Mutating a minibinder against a DUF7710 domain-containing protein

The target was a DUF7710 domain-containing protein from Bacteroidota, or possibly one domain of it.

Target sequence: MTEVWVFHGAGGRFTSGVFSTQAQAEVFINRYRLTGILTKYPVDSSAYDWAIQEKLFTPTKPAHYEAGFIQRFTTASQEHYHYDPDDLG

Starting binder sequence: GKMTVTLKVTQWKKNQFLVVGRDKKGHVVFEMELYRKRKGVHLEVLVFAKISDEEILSLIKEAIEKVRKLSPEIPKNPKLFAKIEILDN

Structure prediction before any mutation:
């Protein structure tokens, strides 16, 4: 397994579920009509390291190597999908 | 001075788009996720470089127009809900 799908529900402090496939995550999300964000993550790689490897982010300043930056790093280029059951109806 | 930024749009779902902005060296400096909800268009913007507020707003407008070319049902002056995060302070 080289990637997982992580669902973070709206209003939740922590992630609500981790799934091996998008389809499995969507079974959970649709069953309970959940609102949140489903994001694909590489296994055994940080978002920061992954983004650099994929050339989606390039550190150019000393601040980009600091723990505070790395630990909160996020990129919208990670494949992700928003779910909101009320948006379609 | 004004930075030259090239925008590329990727459609992930019918109502979800990612716009990535790169500088002349190919570094990602701007990301905008756009997704449509019942009540309007939601934007989540990440900025990875020192870009003035005016340039950020200009990039957002340009990015929306590029998405509208792929999704004409988005009106020219949509109701916008935007969150902007600058990761290069």
């Amino acid at each position: 397994m080289t990637e997982v799908w992580v669902f973070h529900g709206a209003g939740g402090r922590f992630t609500s579920g981790v799934f091996s496939t998008q389809a499995q995550a969507e079974v959970f999300i649709n069953r309970y009509r959940l609102t949140g964000i489903l994001t694909k993550y590489p296994v055994d790689s940080s978002a920061y390291d992954w983004a650099i490897q994929e050339k989606l982010f390039t550190p150019t300043k000393p601040a980009h190597y600091e723990a505070g930056f790395i630990q909160r790093f996020t990129t919208a280029s990670q494949e992700h999908y928003h779910y909101d059951p009320d948006d379609l109806g | 001075g004004k930075m030259t930024v090239t925008l590329k749009v990727t459609q992930w779902k019918k109502n979800q788009f990612l716009v990535v902005g790169r500088d002349k060296k190919g570094h990602v400096v701007f990301e905008m996720e756009l997704y449509r909800k019942r009540k309007g268009v939601h934007l989540e913007v990440l900025v990875f470089a020192k870009i003035s507020d005016e340039e950020i707003l200009s990039l957002i407008k340009e990015a929306i127009e590029k998405v509208r070319k792929l999704s004409p049902e988005i009106p020219k002056n949509p109701k916008l809900f935007a969150k902007i995060e600058i990761l290069d302070n």

Every structure and every conclusion about binding here comes from computational prediction, not from measurement.

1. E31R, L46M and L87I together were predicted to be deleterious. In the starting design, which remained the template, binder E31 hydrogen-bonded to target T75, S77 and the A76 backbone. Binder L46 lay against target T74 to A76, while L87 made only glancing contact. The mutant could not be placed with confidence. Reversing the charge at 31 may have upset its polar network, but the mutations could not be separated.

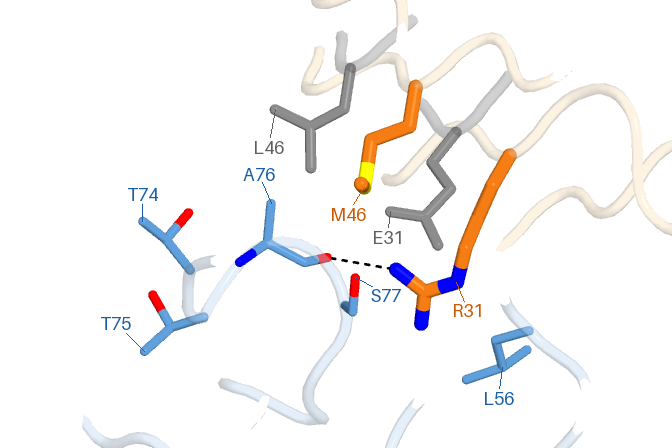
E31R and L46M near target T74 to S77, with old side chains in gray, new ones in orange and target residues in blue. Dashes in these pictures mark polar contacts in a single prediction; only those that persist from model to model count as bonds in the text.

2. The calculation favored W12R with E33D, and this design became the template. The tryptophan had lain across target S77 to Y81. Arginine kept the packing on Y81 and added hydrogen bonds to target H80 and the backbone of A76, S77 and Q78. Its guanidinium group plausibly suited this loop's carbonyls better than an aromatic face did. The shorter D33 still hydrogen-bonded to target H80 and H82, and either mutation could have contributed.

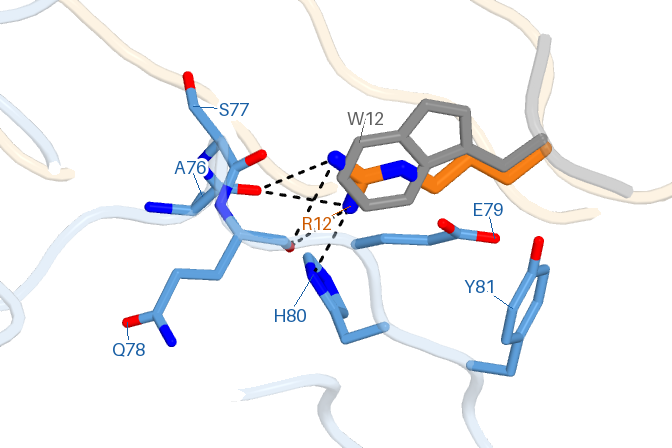
W12R beside target A76 to Y81.

3. L18R with D88E was expected to hurt badly. Binder L18, on the second strand, had packed against target A76, and the loop residue D88 had formed a salt bridge with target K61 and a hydrogen bond to H64. No reliable pose emerged. A long, charged arginine against a small nonpolar alanine seemed a likelier problem than the exchange of acids.

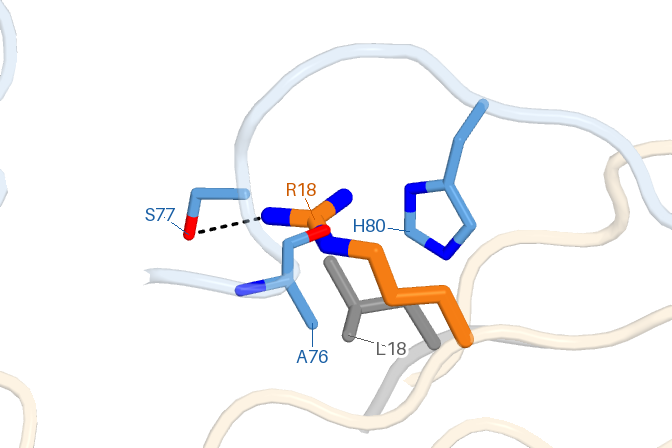
L18R with target A76, S77 and H80.

4. On its own, L46A was predicted to be beneficial, and it was carried forward. The leucine, on the fourth strand, had packed against target T74 and T75, whereas alanine made no lasting contact. Binder R22 gained a hydrogen bond to the target K55 backbone, but E31 lost its bond to target S77. The contacts did not clearly explain the gain, though less bulk may have let the sheet settle more comfortably.

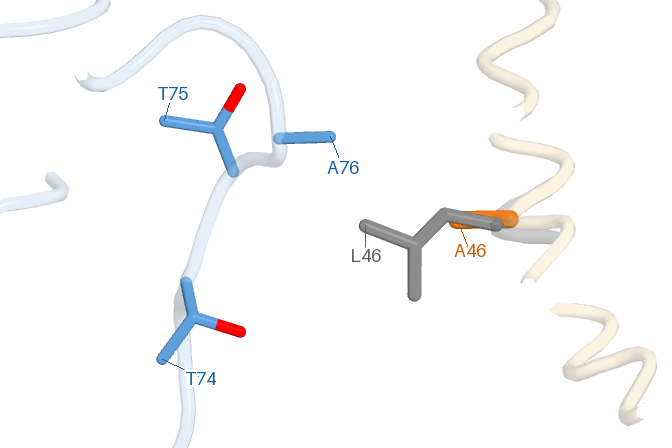
L46A opposite target T74, T75 and A76.

5. H27R and K39S, both in binder loops, were predicted to be neutral, so the template stood. Arginine rested on target T58 just as histidine had, and neither residue at 39 engaged the target consistently. Binder L87 picked up a backbone hydrogen bond to target H64, to no evident advantage.

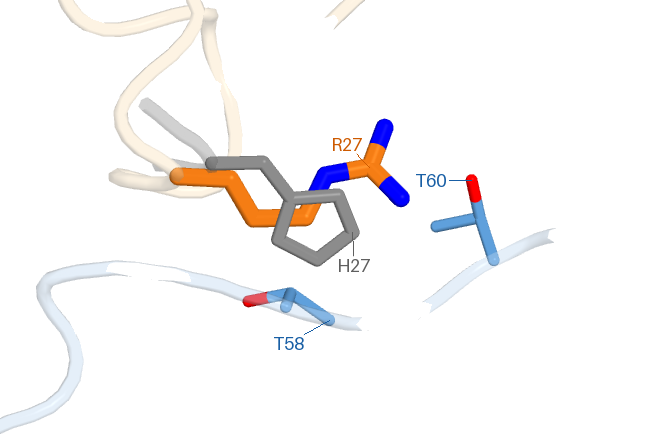
H27R next to target T58 and T60.

6. Q16K with R36L was strongly disfavored by the calculation. Binder Q16 had packed on target H82 and hydrogen-bonded to its backbone, while R36 had leaned on target L88. The mutant's position was too uncertain to read new contacts. An amide can both donate and accept hydrogen bonds, which suits the edge of a strand, whereas lysine only donates. That may have mattered, although R36L could also have been responsible.

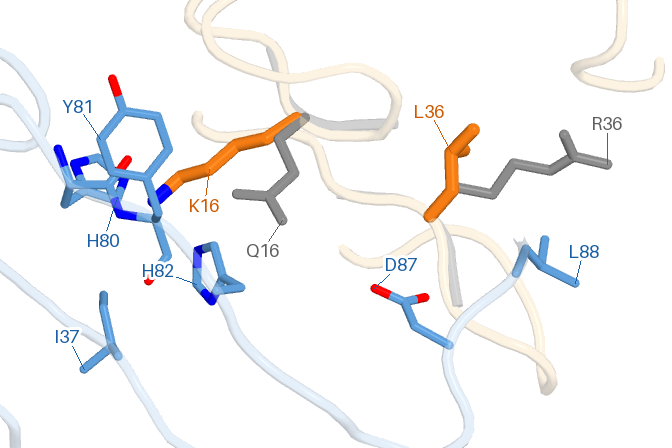
Q16K and R36L, laid onto the template's pose, near target H80 to H82, D87 and L88.

7. Combining R12T, E31A and Y35Q was predicted to be highly deleterious. Binder R12 and E31 had together hydrogen-bonded along target T75 to Q78, and Y35 had packed on target H82. The model gave no dependable arrangement. Threonine lacks arginine's reach and alanine has no polar side chain, so much of that network was probably lost at once.

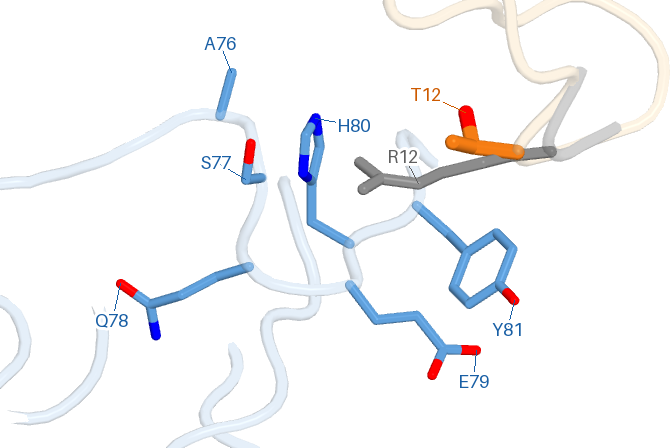
R12T, laid onto the template's pose, alongside target A76 to Y81.

8. The pair K13Y and Q16M was expected to hurt considerably. Y13 kept the lysine's packing on target Y81 and added a hydrogen bond to the H82 backbone. Methionine could not reproduce the glutamine's bond to that backbone and packed on target H80 instead. Binder R12 also lost its bonds to target S77, Q78 and H80. Together with design 6, this suggested that the amide at 16 helped hold the region in register, though neither design changed it alone.

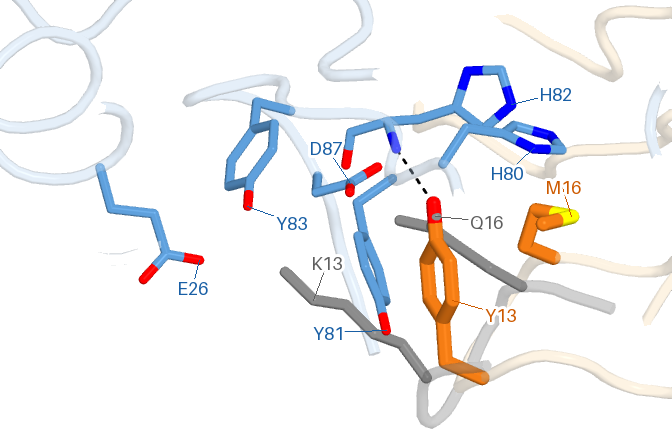
Q16M and K13Y around target H80 to Y83.

9. K50E was predicted to make no real difference and was not kept. The lysine, in a binder loop, had no persistent partner, while glutamate formed a salt bridge with target K61. Exposed ion pairs often gain little because they compete with water, which may have been the case here.

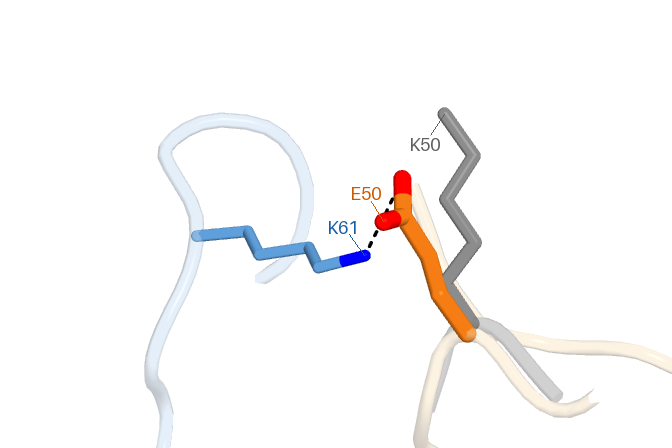
K50E and target K61.

10. The calculation neither favored nor disfavored R38K with D88E, leaving the template unchanged. K38 kept the arginine's packing on target L88 and also touched target D86. E88 retained the backbone hydrogen bond to target K61 and formed a salt bridge with it, but gave up the bond to H64. That D88E was tolerated here cast further suspicion on L18R in design 3.

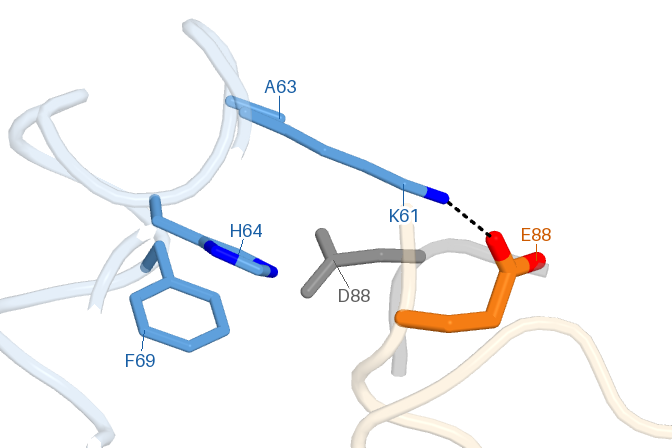
D88E among target K61, A63, H64 and F69.

11. E31D with K50F was disfavored by the calculation. Aspartate still hydrogen-bonded to target T75, but lost the glutamate's packing on T75 and A76 and its bond to the A76 backbone. F50 only grazed target K61. The shorter acid was the more plausible cause, which would mean that position 31 needed length as well as charge.

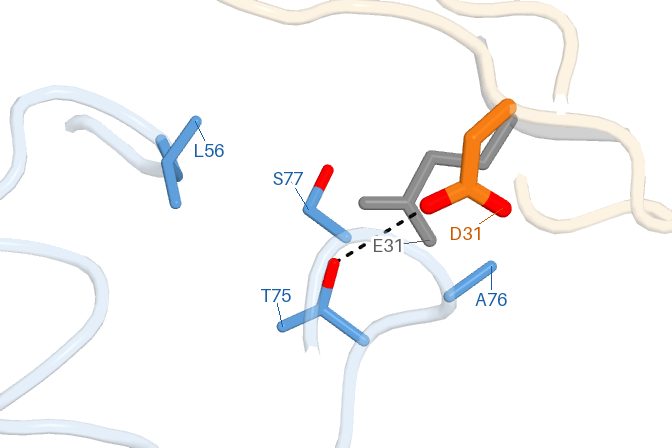
E31D facing target T75, A76 and S77.

12. L18F plus Y35Q was expected to hurt. Phenylalanine extended the leucine's contact from target A76 to S77, and Q35 added a hydrogen bond to target H82 while still packing on it. However, binder R12 lost its bonds to the backbone of target A76 to Q78. The ring may have crowded the loop that the arginine had held.

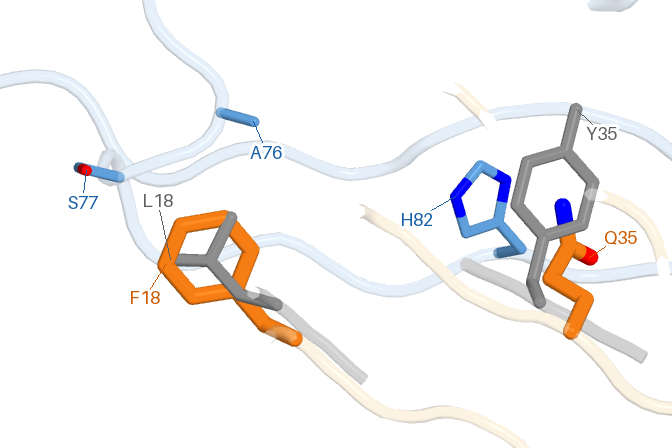
L18F and Y35Q with target A76, S77 and H82.

13. Y35R with K39S was predicted to be beneficial and gave the next template. R35 packed on target H82, as tyrosine had, and also hydrogen-bonded to it, while S39 stayed clear of the target. Binder K13 and N15 gained bonds to the backbone of target H82 and G89, respectively, although R12 lost those to S77 and H80. K39S had appeared in a neutral design, so arginine was the likelier contributor, perhaps helped by the acidic target tail nearby. A bond to H82 was probably not the whole explanation, since Q35 had made one too.

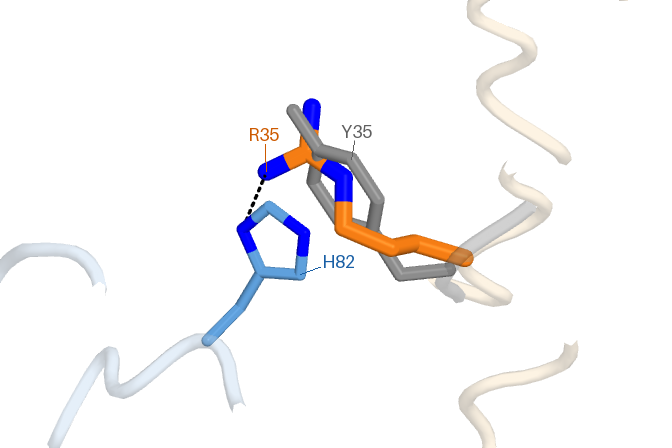
Y35R against target H82.

14. L18I, L87F and N89Q were jointly expected to help, and all were adopted. I18 kept the contact with target A76 and also reached H80. F87 preserved the backbone hydrogen bond to target H64 and packed on target F69, as binder F48 now did too, forming a small aromatic cluster. Where asparagine had only brushed the target, Q89 made a main-chain hydrogen bond with target A63. Each change offered a plausible gain, but none was tested alone.

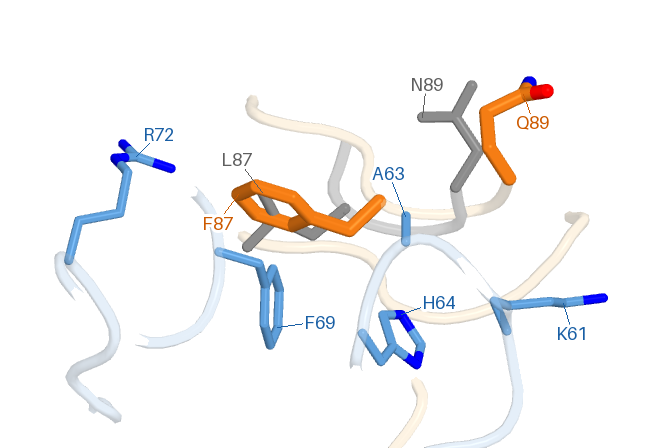
L87F and N89Q near target K61, A63, H64 and F69.

15. The single mutation I18F was predicted to be strongly deleterious. Phenylalanine packed on target A76 and S77, abandoning the isoleucine's contact with H80. Binder R12 lost its bond to the target Q78 backbone, and binder K37 and R38 lost contacts with target D87. This echoed design 12 and suggested that the site could not comfortably hold an aromatic ring.

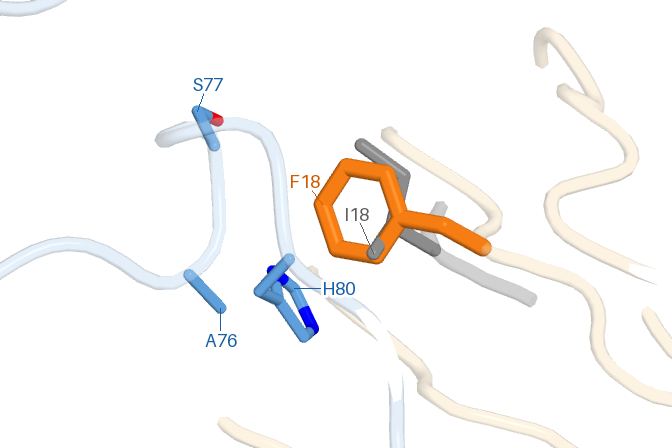
I18F with target A76, S77 and H80.

16. The calculation heavily disfavored I18L with E31L, and the template was retained. Binder I18 had packed on target A76 and H80, and E31 had hydrogen-bonded to target T75 and the A76 backbone. The mutant had no trustworthy pose. Leucine at 18 had been accommodated in earlier templates, so the loss of the carboxylate at 31 was the stronger suspect.

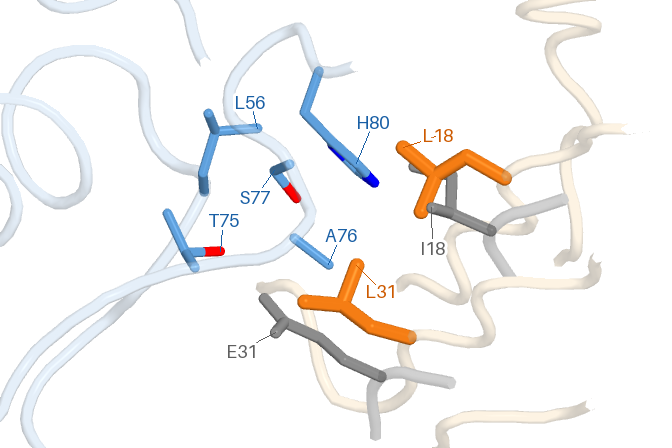
E31L and I18L near target T75 to S77 and H80.

Design 14 was the best overall, carrying W12R, L18I, E33D, Y35R, K39S, L46A, L87F and N89Q. It was strongly favored over the starting design, and its interface was predicted with confidence.

Final binder sequence: GKMTVTLKVTQRKKNQFIVVGRDKKGHVVFEMDLRRKRSGVHLEVAVFAKISDEEILSLIKEAIEKVRKLSPEIPKNPKLFAKIEIFDQ

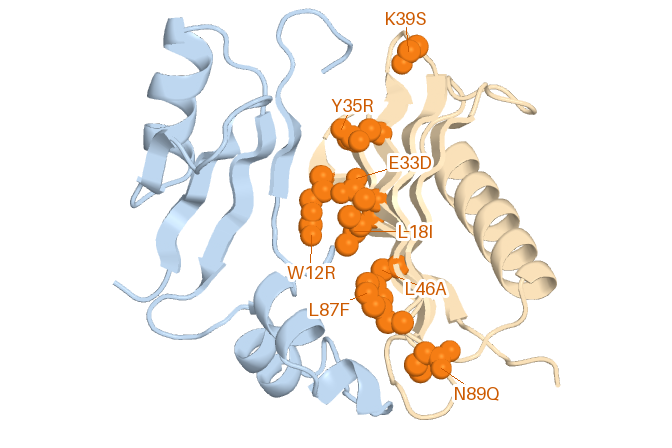
The final complex, with the target in pale blue, the binder in pale orange and side chains that differ from the start as orange spheres.

The predictions favored a binder that met target T75 to H82 with polar side chains of the right reach. These were arginine at 12 for the A76 and Q78 backbone, glutamine at 16 for the H82 backbone, and glutamate at 31 for T75 and A76. Aspartate at 33 hydrogen-bonded to target H80 and H82, and arginine at 35 lay against H82. The preferred nonpolar residues were a compact aliphatic at 18, alanine rather than leucine at 46, and phenylalanines at 48 and 87 around target F69. Many of these preferences were inferred from combined mutations.

The clearest thing to avoid was an aromatic ring at binder position 18, and arginine there also looked unfavorable. Every design that replaced Q16 or E31, or shortened R12, was disfavored, although each carried other mutations. Added salt bridges to target K61 brought no predicted benefit.